# Substitutions in an antibody against a YraN family protein

The target, a YraN family protein from Changpingibacter yushuensis: MTSKLDHIPAFPVNGSTHEIGAWGESLACKHLEARGFLILDRNWRTRYGELDVVAWSEPDATLIAVEVKTRREGGQVPAVLAISRQKVSRLRSMLGQWLAVHEVRSSALRVDLVAVTVNDAAGWYLEHIEAIA

The starting antibody Fv: VH: QVQLVQSGAEVKKPGSSVKVSCKASGYTVTDPTINWVRQAPGQGLEWMGRVYLDDGSTDYAEKFKKRVTITADKSTSTAYMELSSLRSEDTAVYYCARDNSALGVPVYWGQGTLVTVSS VL: EIVLTQSPDFQSVTPKEKVTITCSANSAIRKIYWYQQKPDQSPKLWVHGTSTLMSGVPSRFSGSGSGTDFTLTINSLEAEDAATYYCHHISDSSSTFGGGTKVEIK

Predicted structure:
Amino acid sequence: MTSKLDHIPAFPVNGSTHEIGAWGESLACKHLEARGFLILDRNWRTRYGELDVVAWSEPDATLIAVEVKTRREGGQVPAVLAISRQKVSRLRSMLGQWLAVHEVRSSALRVDLVAVTVNDAAGWYLEHIEAIA
Amino acid sequence: QVQLVQSGAEVKKPGSSVKVSCKASGYTVTDPTINWVRQAPGQGLEWMGRVYLDDGSTDYAEKFKKRVTITADKSTSTAYMELSSLRSEDTAVYYCARDNSALGVPVYWGQGTLVTVSS
Amino acid sequence: EIVLTQSPDFQSVTPKEKVTITCSANSAIRKIYWYQQKPDQSPKLWVHGTSTLMSGVPSRFSGSGSGTDFTLTINSLEAEDAATYYCHHISDSSSTFGGGTKVEIK
């Protein structure tokens, strides 16, 4: 298992907040795939919100909503404190809706957080916090 | 990671049989469903059948069901496809492919096995 | 027994132009899947559930359709999109691929 990945998209050095967020999601997906997850969907939207990444864990038949947070180094808030309990509850509910709409068979639902931190030299650090709900 | 490794290419005479193996490996513990799909040179994909490794049950395409036998060895995570009474039109690449459990369709594919049937 | 008919069999398309691939079933089905295959490679699942793109599939791809008629669209063809595309349907006892559509860059 590696957190350093081949074929990582180039960091958008002068990118907008949107471009940096999209880069972070792509990196998160590469990380998830390297760890054996299958990515089933991205940026799935309803009138109630958006699921950043929907992933599948084959060994335990678990469907996972992965929230991706990308930030520049120097932030004071730990990744887990950057997501509210209300947000986590909403993500879990939306994952259930995703499951029903796509008619996927699942033994369990889960919410994970992937926090990507980028430093001034365009280096990065990734934390994957499993099962925050 | 899920990996499927198939046995090597074969050259066969008309009227004989071929048995291709497909070993599933990696760190998944889910009993897989293994499909067999063939592709003749320059042609499309043809589904031949599948085996469920949990109980060994099978589904076969009508076109092949009289000539194909798909089996599984759960202890080695290996599926086999045997095609009998070979003809020249059976020359093709034979793929095994594992279903993703959530989607129920092939996602993980072997490298393919070329079977050439010629006199 | 579902039969899937793809059209066209072959397209040669100018870069940046739109590509439309159709898949027609002989009776109504709930959803289809699309696979991409490049020469000498195994097929890759490209679209699931009629319209949901797999990871790594560019957003220029879209899938749509219902009933008997389904479409895969590339809204601005890129060189790396040259491949053969297959629609696919499954049932409890069988599985069926369309005949394939080969897309080339003109």

The target site spans strand residues Leu38 to Arg42 and Trp56, helical residues including Glu33, Glu58, Pro59, Trp98 and His102, and a loop from Glu103 to Ser106. Antibody residues are marked VH or VL and numbered sequentially along each chain.

All structures and binding effects here are computed from a model of the interface, not measured. Each trial is compared with the working design, the best so far.

## Trial 1

VH Thr30 in CDR-H1 and VH Asp99 in CDR-H3 both graze target Glu58. What do Thr30Gly and Asp99Trp do together?

Prediction: The pair greatly impairs binding, and no reliable pose emerges. Added flexibility or bulk could unsettle the loops, but the effects cannot be separated.

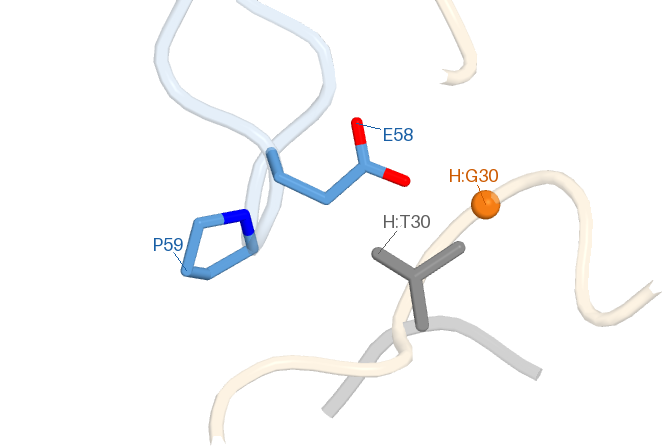
VH Thr30Gly overlaid on the earlier pose near target Glu58 and Pro59, with the old side chain gray, the new orange and the target blue. Here and below, any dashes link polar atoms that lie close in one sampled model; the discussion ignores those that don't recur across predictions.

## Trial 2

VH Asn100 in CDR-H3 rests against target Leu38 and hydrogen-bonds to Glu58. What follows from Asn100Asp?

Prediction: Binding is severely impaired, with no dependable pose. Aspartate probably replaces a hydrogen-bond donor with a charge that repels Glu58.

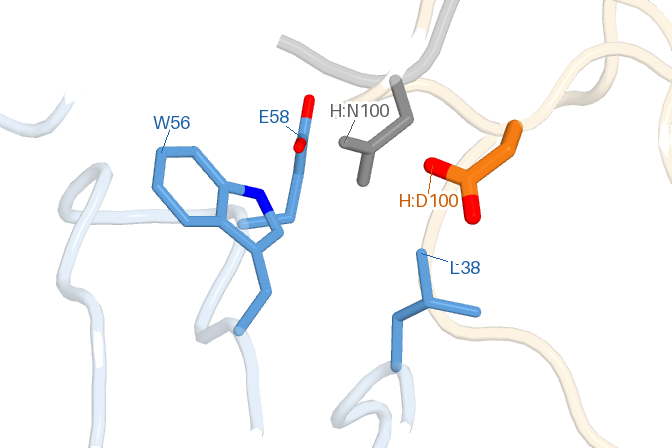
VH Asn100Asp with target Leu38, Trp56 and Glu58.

## Trial 3

VH Ser101 hydrogen-bonds to target Glu58 through backbone and side chain. How does Ser101Asn fare?

Prediction: It sharply impairs binding, and the model cannot place the antibody confidently. Asparagine may be too long to reproduce serine's geometry.

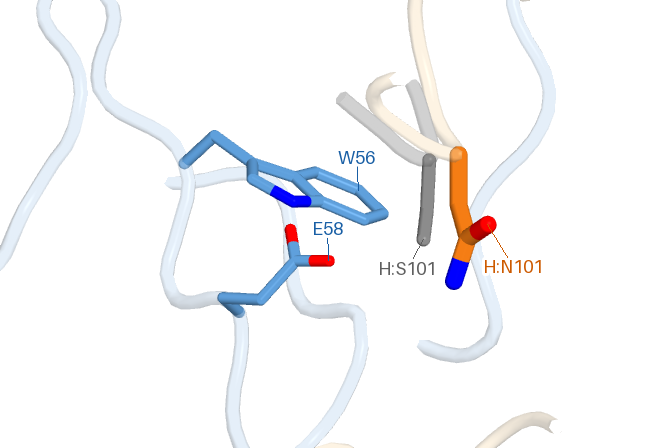
VH Ser101Asn with target Trp56 and Glu58.

## Trial 4

VL Arg30 in CDR-L1 forms a salt bridge with target Glu103. VL Thr52 in CDR-L2 contacts target Asp41 and hydrogen-bonds to His102. What do Arg30Tyr and Thr52Arg do?

Prediction: Together they impair binding. Tyr30 merely leans on Glu103, while Arg52 pairs with Asp41 and touches His102 without a hydrogen bond. The new salt bridge apparently cannot offset the losses.

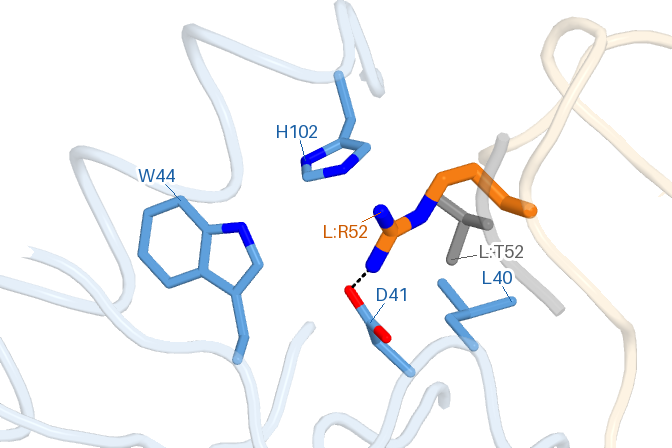
VL Thr52Arg with target Leu40, Asp41, Trp44 and His102.

## Trial 5

VH Tyr27 in CDR-H1 brushes target Arg35, Gly36 and Pro59. What is the effect of Tyr27Gln?

Prediction: Binding improves, and this becomes the working design. Gln27 only skims Pro59, but VH Val2 now meets Glu58 and VH Thr28 meets Glu58 and Pro59, while VH Asn100 leaves Leu38. Removing the ring may let the neighbours settle closer.

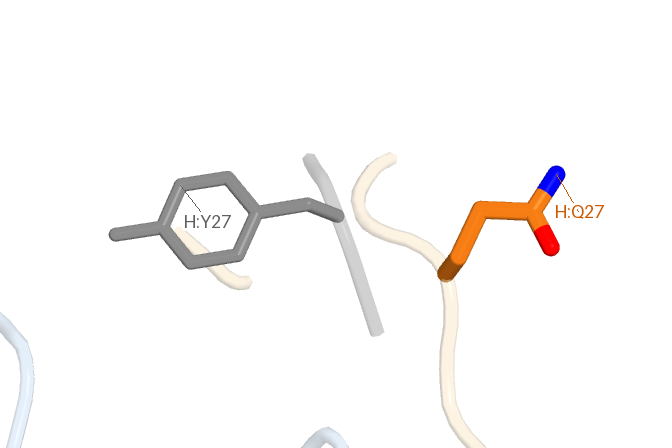
VH Tyr27Gln, with the old binder overlaid on the new pose and no target residue near enough to draw.

## Trial 6

In CDR-H3, VH Asp99 lightly touches target Glu58, and VH Gly104 has no steady target contact. What happens with Asp99Ser and Gly104Asp?

Prediction: The combination badly impairs binding, leaving the pose uncertain. The contacts offer no explanation, though the loop may need glycine's flexibility.

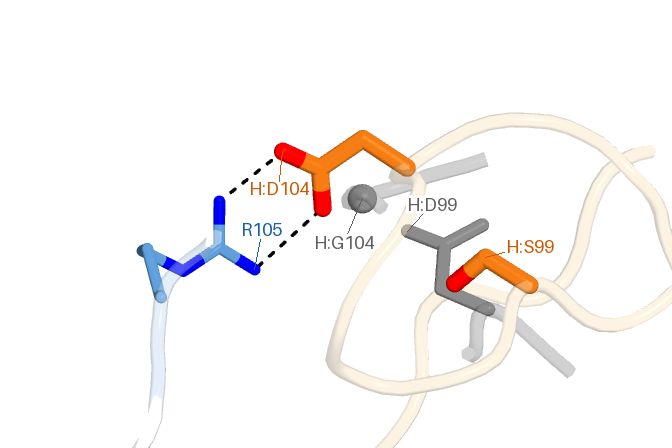
VH Gly104Asp and Asp99Ser with target Arg105.

## Trial 7

VH Leu103 lies against target Leu40, and VH Tyr108 against target Glu58. How do Leu103Val and Tyr108Trp fare?

Prediction: Binding is heavily impaired, and no trustworthy pose results. Valine may fall short of Leu40, or tryptophan may crowd Glu58.

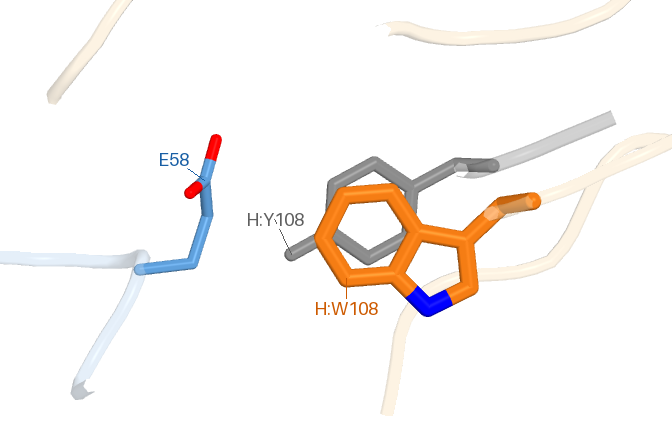
VH Tyr108Trp with target Glu58.

## Trial 8

VH Ala102 touches target Trp56 and makes a backbone hydrogen bond with Arg105. What does Ala102Leu do?

Prediction: It improves binding and is kept. Leucine reaches target Trp56, Trp98 and Val104, probably filling a hydrophobic hollow that alanine leaves open. The Arg105 bond goes, while VL Lys31 gains one to the backbone of target His102.

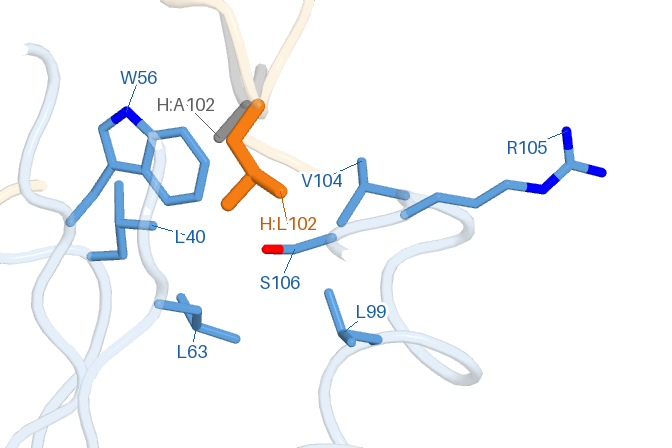
VH Ala102Leu among target residues including Trp56, Leu99, Val104 and Arg105.

## Trial 9

VH Asp99 sits in faint contact with target Glu58, while VL Ile90 in CDR-L3 has no regular target partner. What comes of Asp99Lys and Ile90Ser?

Prediction: The pair improves binding, and both carry forward. Neither new residue steadily touches the target. Nearby, VH Gln27 settles against Gly36 and Pro59, and VH Val29 against Glu58, as other contacts lapse. Reversing a charge near Glu58 may help, but neither substitution is tested alone.

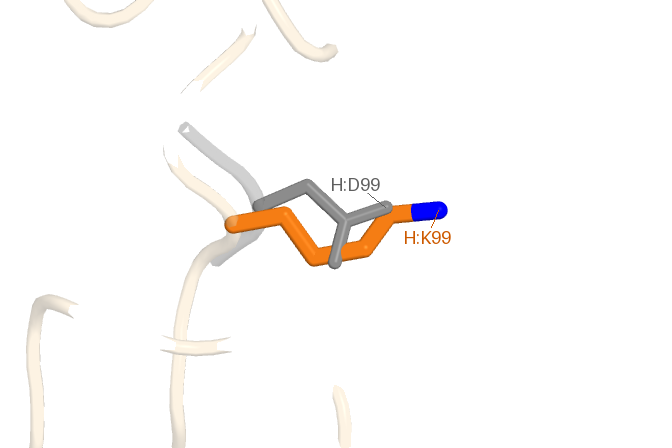
VH Asp99Lys, with no target residue close enough to show.

## Trial 10

Framework residue VL His48 hydrogen-bonds to the backbone of target Leu40 and lies against Trp98. What follows from His48Tyr?

Prediction: Binding is greatly impaired. Tyrosine keeps both interactions and also presses on Leu40, but VL Thr52 loses Asp41 and VL Ser55 loses its bond to Glu33. The larger ring may displace CDR-L2.

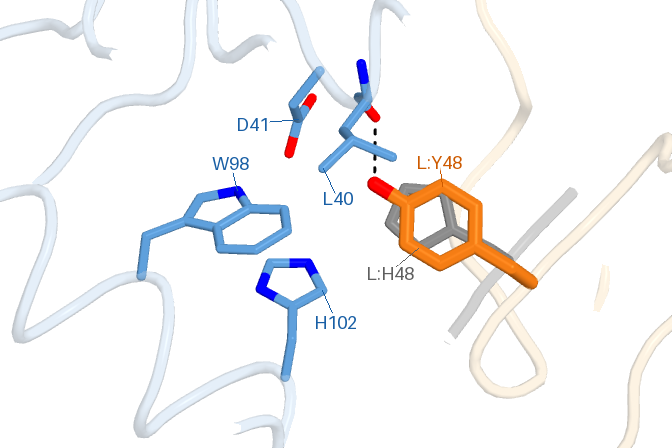
VL His48Tyr with target Leu40, Asp41, Trp98 and His102.

## Trial 11

With VL His48 again contacting target Leu40 and Trp98, what does His48Ile do?

Prediction: It impairs binding. Isoleucine touches Trp98 and His102 but cannot bond to the Leu40 backbone. The same CDR-L2 contacts disappear, and VH Leu103 loses Leu40. Histidine's particular shape and polarity seem to position its neighbours.

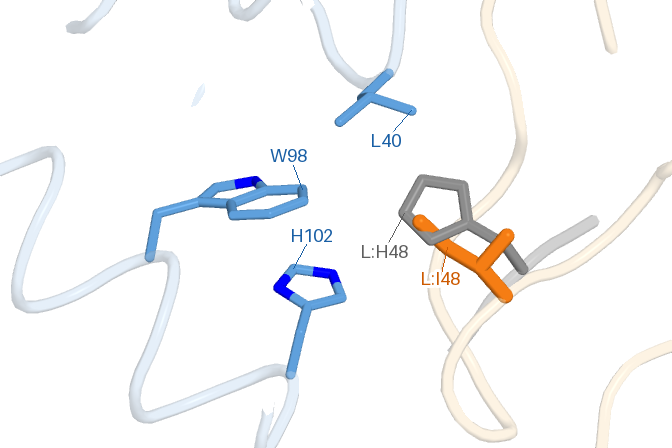
VL His48Ile with target Leu40, Trp98 and His102.

## Trial 12

VH Val29 rests on target Glu58, while VL Thr52 contacts target Asp41 and hydrogen-bonds to His102. How do Val29Asn and Thr52Arg fare?

Prediction: They sharply impair binding. Asn29 has no lasting contact, and Arg52 touches only His102. VH Gln27 also loses Gly36, and VH Thr30 its backbone bond to Glu58. Either substitution could be responsible.

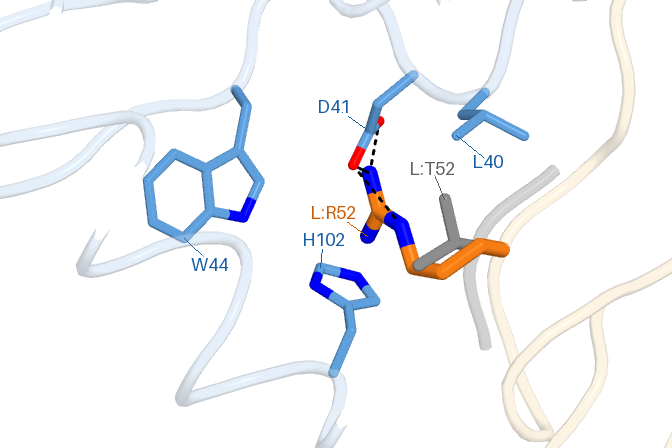
VL Thr52Arg beside target Leu40, Asp41, Trp44 and His102.

## Trial 13

VH Thr30 now hydrogen-bonds to target Glu58 through backbone and side chain, and VL His48 engages target Leu40 and Trp98. What happens with Thr30Lys and His48Thr?

Prediction: Binding is severely impaired, with no convincing pose. Both substitutions remove a hydrogen-bonding side chain from its partner, so either may contribute.

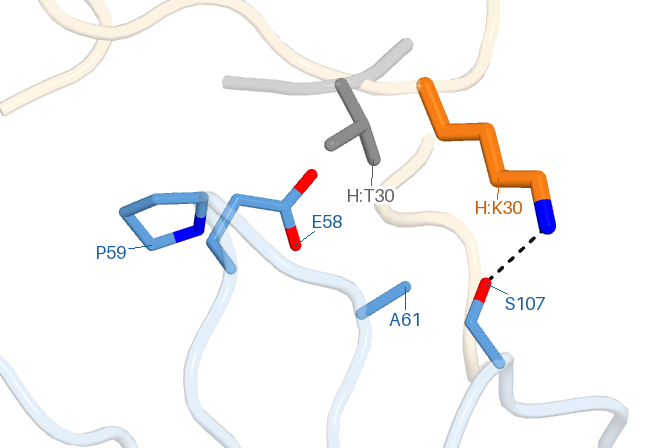
VH Thr30Lys with target Glu58, Pro59, Ala61 and Ser107.

## Trial 14

In CDR-L2, VL Leu53 grazes target Leu40, while VL Ser55 hydrogen-bonds to target Glu33 and touches Ile39. What do Leu53Lys and Ser55Tyr do?

Prediction: Binding improves, and both join the working design. Lys53 still only grazes Leu40. Tyr55 gives up the hydrogen bond but spreads across Cys29, Glu33, Ile39 and Arg42. That broader packing is a plausible cause, though its effect is not isolated.

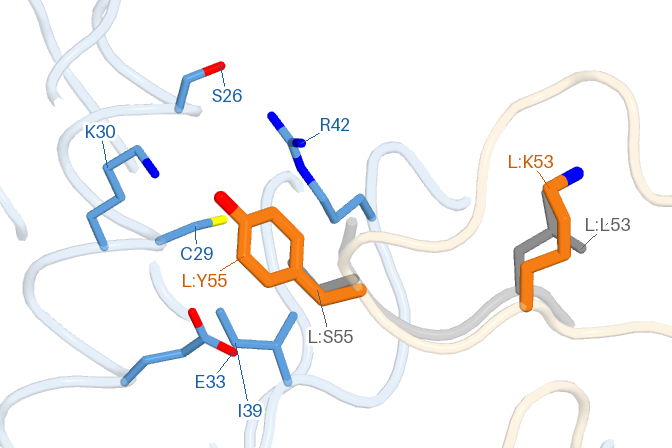
VL Ser55Tyr and Leu53Lys with target residues including Cys29, Glu33, Ile39 and Arg42.

## Trial 15

VH Leu102 nestles against target Trp56, Trp98 and Val104. What is the effect of Leu102Glu?

Prediction: It greatly impairs binding. Glutamate keeps Trp56 and Val104 and hydrogen-bonds to target Ser107, but loses Trp98, and VH Ser101 loses its side-chain bond to Glu58. Burying a charge here is probably costly.

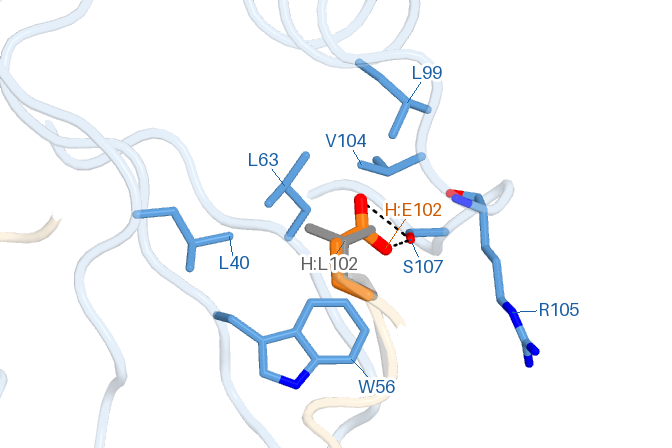
VH Leu102Glu among target residues including Trp56, Val104 and Ser107.

## Trial 16

VH Ser101 hydrogen-bonds to target Glu58, and VH Leu102 contacts target Trp56, Trp98 and Val104. What follows from Ser101Phe and Leu102Ile?

Prediction: Binding is heavily impaired. Phe101 lies against Trp56 and Arg105, Ile102 misses Trp98, and both position 101 and VH Asn100 lose their bonds to Glu58. A new salt bridge from VH Asp31 to target Arg105 apparently cannot compensate.

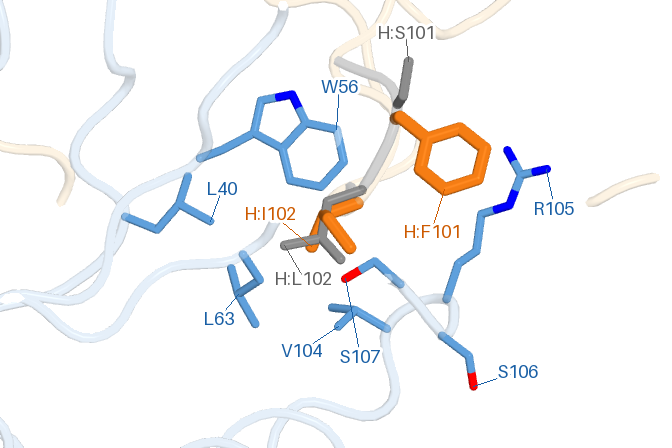
VH Leu102Ile and Ser101Phe with target residues including Trp56, Val104 and Arg105.

## Trial 17

VH Ser101 holds target Glu58 by backbone and hydroxyl. What does Ser101Leu do?

Prediction: It impairs binding. Leucine keeps the backbone bond and gains Trp56, but lacks the hydroxyl. Together with the asparagine and phenylalanine results, this suggests a need for a small donor.

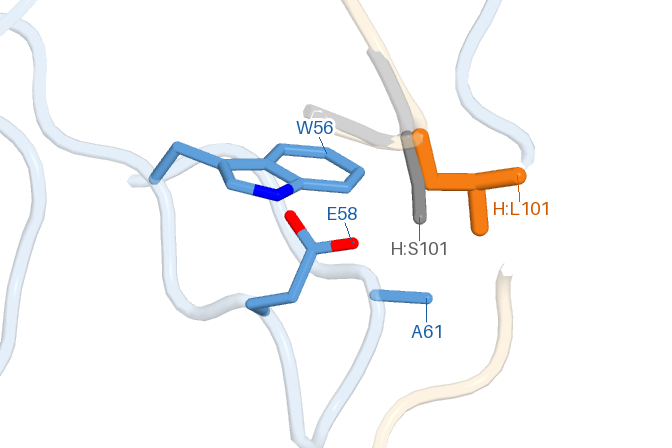
VH Ser101Leu with target Trp56, Glu58 and Ala61.

## The resulting design

The best design comes from Trial 14 and carries VH Tyr27Gln, Asp99Lys and Ala102Leu with VL Leu53Lys, Ser55Tyr and Ile90Ser. Its interface is confidently modelled, and it is predicted to bind far better than the start.

Its sequence: VH: QVQLVQSGAEVKKPGSSVKVSCKASGQTVTDPTINWVRQAPGQGLEWMGRVYLDDGSTDYAEKFKKRVTITADKSTSTAYMELSSLRSEDTAVYYCARKNSLLGVPVYWGQGTLVTVSS VL: EIVLTQSPDFQSVTPKEKVTITCSANSAIRKIYWYQQKPDQSPKLWVHGTSTKMYGVPSRFSGSGSGTDFTLTINSLEAEDAATYYCHHSSDSSSTFGGGTKVEIK

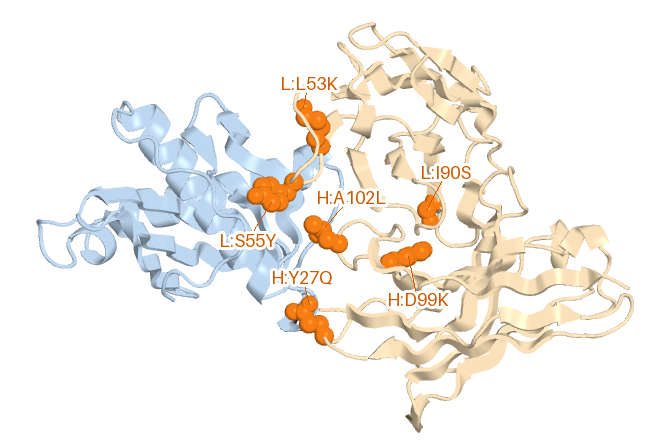
The final complex, with the target pale blue, the antibody pale orange and the changed side chains as orange spheres.

## What the target wants

The predictions favor hydrogen-bond donors around target Glu58: VH Asn100, Ser101 and Tyr108. They favor hydrophobic side chains alongside, with VH Leu102 against Trp56, Trp98 and Val104, VH Leu103 on Leu40, and VH Val107 and VL Met54 on Leu38. Near target Gly36 and Pro59, glutamine is preferred to tyrosine at VH 27.

In VL, they favor keeping His48 at the Leu40 backbone, Thr52 at Asp41 and His102, and Arg30 opposite Glu103. Tyr55 packs broadly around Ile39. The evidence for these last three positions comes only from paired substitutions.

The changes to avoid, by these predictions, are acidic side chains at VH 100 or 102, larger ones at VH 101, and replacement of VL His48. New contacts seldom appear to repay the loss of the hydrogen bonds around Glu58.